# Antibody substitutions against a Patescibacteria nucleotidyltransferase domain protein

This site asks a binder to handle mixed chemistry: acidic, basic, polar and aromatic side chains lie close together on helices and loops, and any polar group that gets covered gives up contact with water. The target is a polymerase beta nucleotidyltransferase domain-containing protein from the Patescibacteria group, and the binder is an antibody Fv.

Target sequence: MIKRKYLKEITKTICRIQPNKNAQFFIYGSSLIKKRFGDVDLGIMGDVKKVDIIKLKEEFTNSTLPYFVDVVNFNTASKAFKENVFNKKIVWIKP

Starting Fv: VH: EVQLQQSGPVLVKPGASVKISCKASGYTFTVYAMHWVRQSNGKSLEWIGRIEPSKGSTSYKHNFKDKASLTVDKSSSTAYMELHSLTSEDSAVYYCARVLLDYWGQGTTLTVSS VL: QAVVTQESALTTSPGETVTLTCRSSTGEDPEDQRFNWVQEKPDHLFTGLIAGTSRRLPGVPARFSGSLIGDKAALTITGAQTEDEAIYFCALMHGDLLVFGGGTKLTVL

Numbering is sequential along each chain. Binder residues are marked heavy or light, and unmarked residues belong to the target. All structures and effects on binding are computed, not measured. Each round starts from the baseline, the best design so far.

1. The form with E to F at heavy position 52, in CDR-H2, is predicted to grip the target far less tightly. Heavy E52 sits near the like charge of target E58, so removing the acid might seem helpful. The variant has no reliable pose, however, and contacts cannot explain the loss. The starting design remains the baseline.

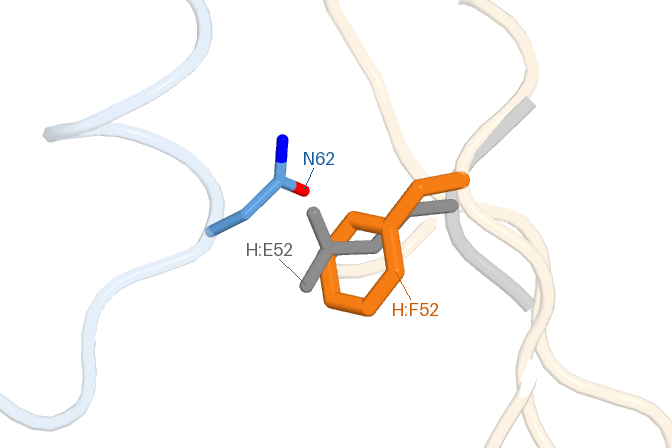
Heavy E to F at position 52 beside target N62, with the old side chain gray, the new one orange and the target blue. The close-ups each come from a single predicted structure, whose polar contacts are dashed; some don't hold up in repeat predictions, and the text doesn't count them.

2. Predicted affinity (light R to Q at position 34, A to Q at 51 and R to L at 55): a steep decline from the baseline. All three original residues rest against target F68. Light R34 also hydrogen-bonds to the S63 backbone, and light R55 forms salt bridges with D39 and D70. Losing these polar links may matter, but the variant cannot be placed with confidence and no substitution is isolated. None is kept.

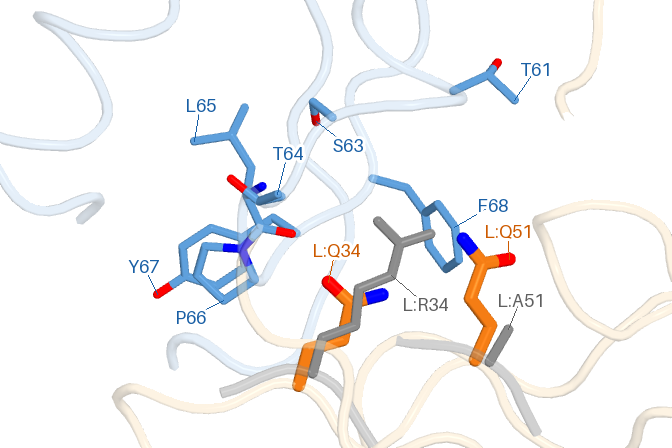
Light R to Q at 34 and A to Q at 51, overlaid on the earlier pose, with target T61 and S63 through F68.

3. With heavy T to F at position 30 and V to I at 31, affinity is estimated to be higher than the baseline's. In CDR-H1, heavy F30 only grazes E58, as the threonine does. Heavy position 31 shifts its packing from E58 to T61 and keeps its backbone hydrogen bond to N62. More nonpolar surface against this helix plausibly helps, though neither substitution can take sole credit. Both enter the baseline.

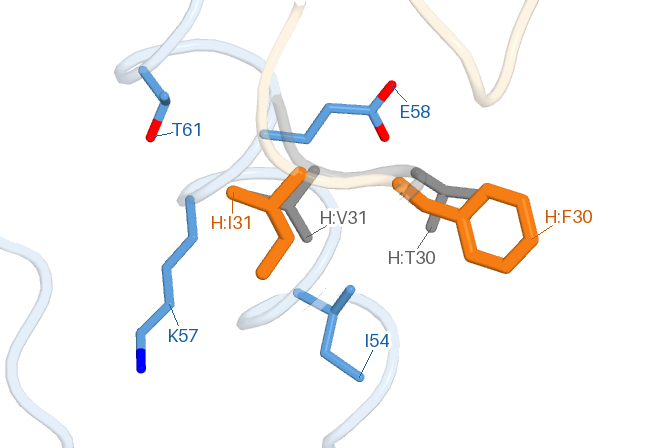
Heavy T to F at 30 and V to I at 31, with target I54, K57, E58 and T61.

4. The form with light D to E at position 32, R to K at 55 and G to A at 95 is expected to hold the target less tightly. Light E32 retains the salt bridges to K3 and K5 but loses the aspartate's hydrogen bond and packing with Y6. Light K55 keeps D39 and F68 but lets go of D70. Light A95 gives up a faint touch on T64, and heavy R50 loses its bond to the N62 backbone. Conserving charge is apparently not enough, and the baseline stands.

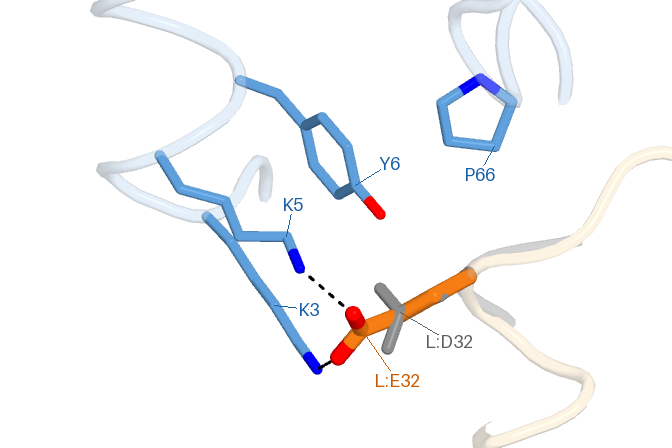
Light D to E at 32, with target K3, K5, Y6 and P66.

5. Predicted affinity (heavy Y to E at position 32, light S to R at 54 and light R to Q at 55): a large drop. In the baseline, heavy Y32 lies against T61, light S54 skims F37 and G38, and light R55 pairs with D39 and D70 while leaning on F68. No trustworthy pose emerges for the variant, so the cause stays unresolved. The set is dropped.

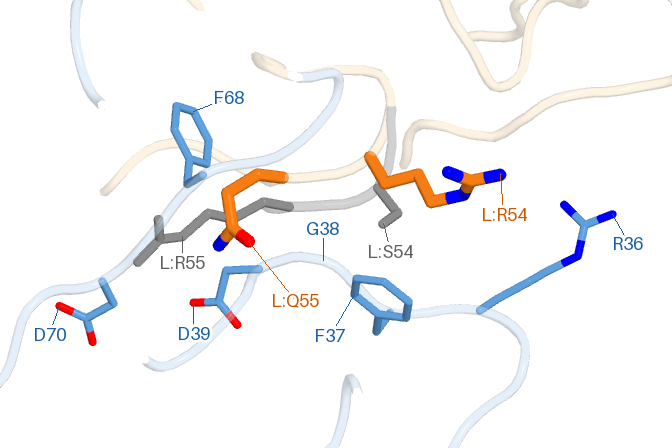
Light S to R at 54 and R to Q at 55, with target R36 through D39, F68 and D70.

6. With F to I at heavy position 30, affinity is estimated to be close to the baseline's. Either side chain only brushes E58, while neighboring heavy I31 gains packing on I54 and K57. An aromatic ring therefore seems unnecessary here. The baseline keeps heavy F30.

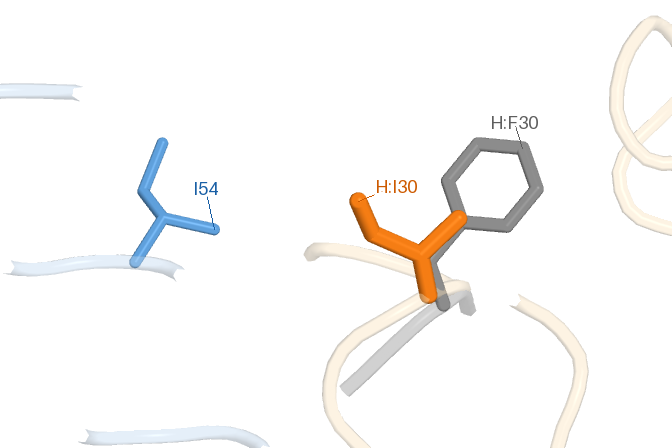
Heavy F to I at 30, with target I54.

7. The form with G to Y at light position 52, in CDR-L2, is predicted to grip more tightly. Glycine hardly reaches G38, P66 and F68, whereas tyrosine packs against Y67 and F68. Heavy E52 gains contact with N62, and light R34 adds a hydrogen bond to the L65 backbone. Heavy I31 loses its packing on T61, as heavy L100 and light A51 do on F68. Setting a ring against the target's aromatic pair probably outweighs those losses. Light Y52 joins the baseline.

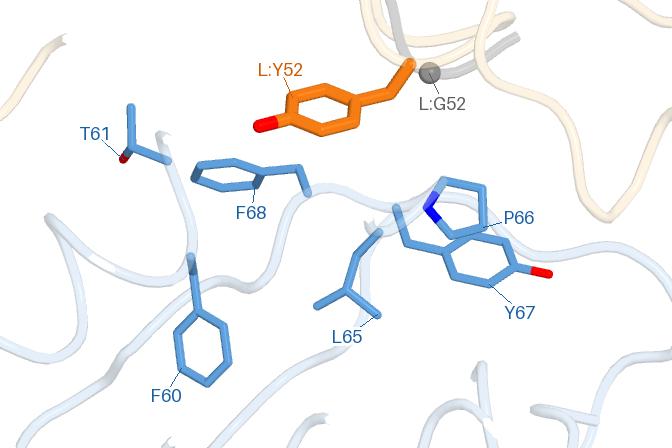
Light G to Y at 52, with target F60, T61 and L65 through F68.

8. Predicted affinity (heavy I to W at position 31, light R to F at 34 and light R to H at 55): far below the baseline. Heavy W31 keeps the isoleucine's contacts with E58 and N62. Light F34 lies against L65 and P66 but cannot donate the arginine's hydrogen bonds to the S63 and L65 backbone. Light H55 turns the D39 salt bridge into a hydrogen bond. Heavy F30 and heavy E52 also lose packing on I54 and N62, respectively. Weaker polar anchoring is a plausible cause, though the effects cannot be separated. Nothing carries forward.

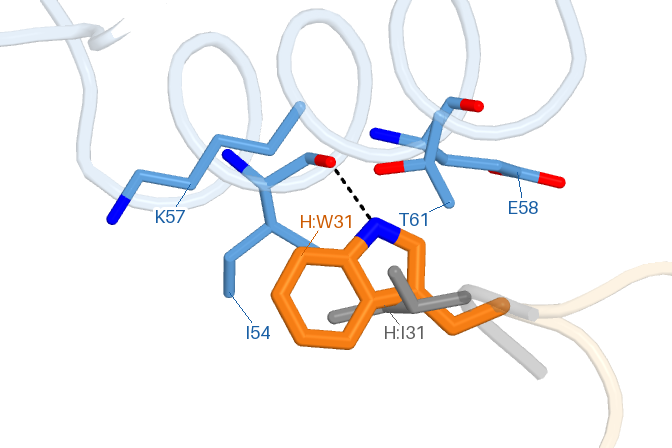
Heavy I to W at 31, with target I54, K57, E58 and T61.

9. With heavy V to I at position 99, heavy L to P at 100 and light D to K at 96, estimated affinity exceeds the baseline's. In CDR-H3, heavy I99 settles against T61, which valine scarcely reaches, while heavy P100 gives up the leucine's slight touch there. Light position 96 stays marginal to T64. Heavy I31 regains T61, and heavy K55 loses its salt bridge to E59. Closer packing around T61 may explain the gain, but credit belongs to the set, which becomes the baseline.

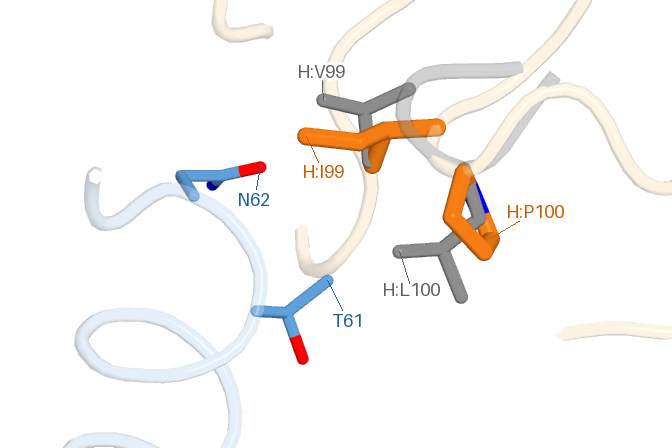
Heavy V to I at 99 and L to P at 100, with target T61 and N62.

10. The form with light D to L at position 32 and G to I at 95 is modelled as gripping far less tightly. Light L32 packs against K3 and Y6, replacing the aspartate's salt bridges to K3 and K5 and its hydrogen bond to Y6. Light D29 also loses its bridge to K3, while light I95, like glycine, merely grazes T64. Leaving the lysines without these acidic partners likely costs more than the restored bridge from heavy K55 to E59 returns. The baseline is unchanged.

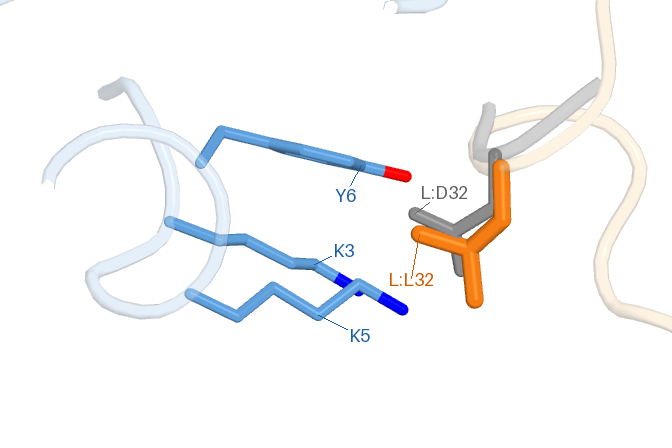
Light D to L at 32, with target K3, K5 and Y6.

11. Predicted affinity (A to N at heavy position 33): a sharp decline. Asparagine keeps the alanine's backbone hydrogen bond to N62 and adds side-chain bonding and packing there. Yet heavy R50 and heavy E52 lose their contacts with N62, and heavy I31 loses T61. The larger residue appears to crowd a spot its neighbors already serve. Heavy A33 stays.

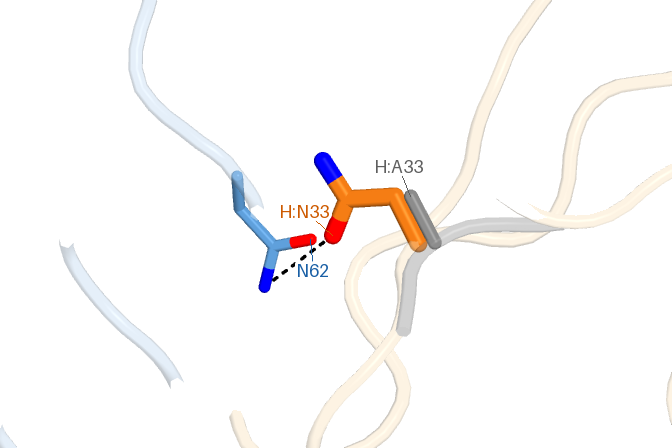
Heavy A to N at 33, with target N62.

12. With I to Y at heavy position 31, affinity is estimated to be lower than the baseline's. Tyrosine keeps the E58 and N62 contacts but lies against I54 instead of T61, and heavy F30 loses its own packing on I54. The ring may be displacing its neighbor while leaving T61 less covered. Heavy K55 again pairs with E59, without making up the difference. Heavy I31 is retained.

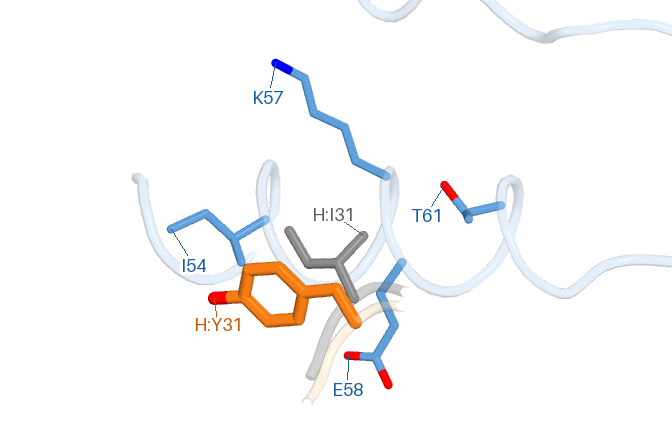
Heavy I to Y at 31, with target I54, K57, E58 and T61.

13. The form with light P to A at position 30, Y to G at 52 and R to K at 55 is predicted to bind less tightly. Light position 30 has no lasting target contact either way, and light K55 still engages D39 and F68. Light G52 forfeits the packing on Y67 and F68, a likely contributor given round 7. Elsewhere, light E31 replaces light D29 as a partner for K3 and heavy P100 reaches F68, but heavy I31 loses E58 and light R34 loses S63. The baseline holds.

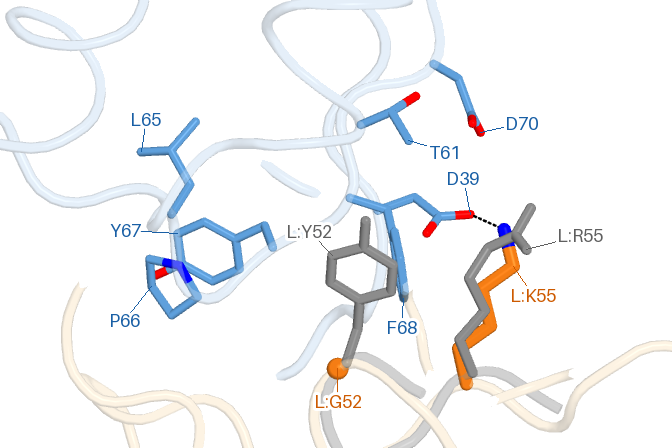
Light Y to G at 52 and R to K at 55, with target D39, T61, L65 through F68 and D70.

14. Predicted affinity (heavy F to W at position 30, heavy Y to N at 32 and light Y to Q at 52): a large decline. Heavy W30 no longer packs against I54, and heavy N32 only brushes T61, where the tyrosine rests. Light Q52 still contacts Y67 and F68 and adds P66, but light R55 loses its D39 salt bridge and heavy I31 loses E58. The damage may be spread across both chains. No substitution is adopted.

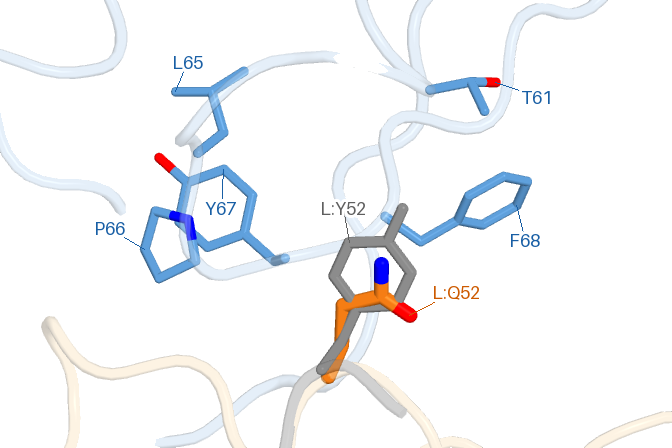
Light Y to Q at 52, with target T61 and L65 through F68.

15. With Y to R at light position 52, affinity is estimated to be far lower than the baseline's. Arginine keeps the packing on Y67 and F68, adds P66, and hydrogen-bonds to the backbone of T61, S63 and L65. Meanwhile, light R34 moves its backbone bonding from S63 and L65 to T64. The arginines may compete for the same carbonyls and crowd positive charge together, which would make the added contacts a poor trade. Light Y52 remains.

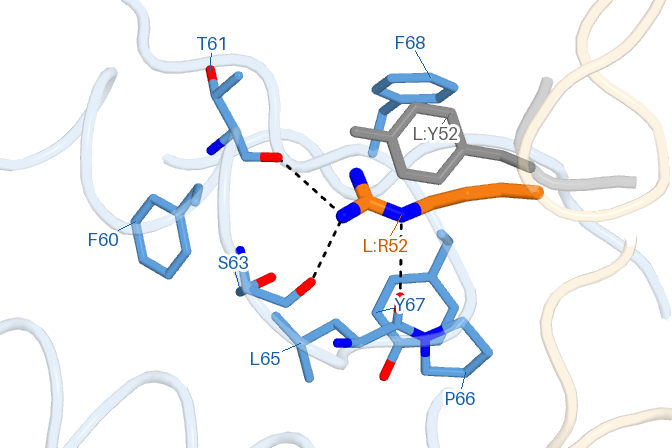
Light Y to R at 52, with target F60, T61, S63 and L65 through F68.

The best design overall is the baseline from round 9, carrying heavy F30, I31, I99 and P100 with light Y52 and K96. Its interface is modelled with confidence, and its predicted binding is far better than the starting design's.

Final Fv: VH: EVQLQQSGPVLVKPGASVKISCKASGYTFFIYAMHWVRQSNGKSLEWIGRIEPSKGSTSYKHNFKDKASLTVDKSSSTAYMELHSLTSEDSAVYYCARIPLDYWGQGTTLTVSS VL: QAVVTQESALTTSPGETVTLTCRSSTGEDPEDQRFNWVQEKPDHLFTGLIAYTSRRLPGVPARFSGSLIGDKAALTITGAQTEDEAIYFCALMHGKLLVFGGGTKLTVL

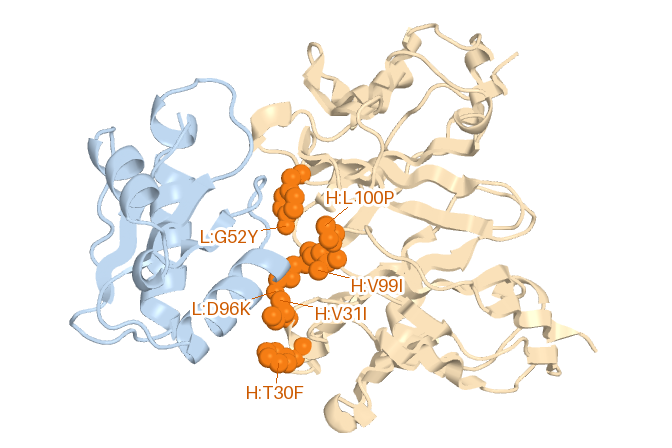
The whole final complex, with the target pale blue, the binder pale orange and side chains that differ from the start as orange spheres.

Along the target helix from I54 to N62, the predictions favor nonpolar packing from the heavy chain: F or I at position 30, I rather than Y at 31, and heavy Y32 and I99 against T61, although those last two are tested only in combinations. They favor a small residue at heavy position 33, leaving heavy R50 and E52 room to reach target N62.

On the light chain, they favor D at position 32 facing target K3, K5 and Y6, R at 34 for the loop backbone, and R at 55 for target D39 and F68, all inferred from grouped substitutions. The clearest single preference is light Y52 against target Y67 and F68, over both G and R. The predictions argue against stripping charge from the light-chain anchors, putting F in place of heavy E52, and adding side chains whose new contacts come at a neighbor's expense.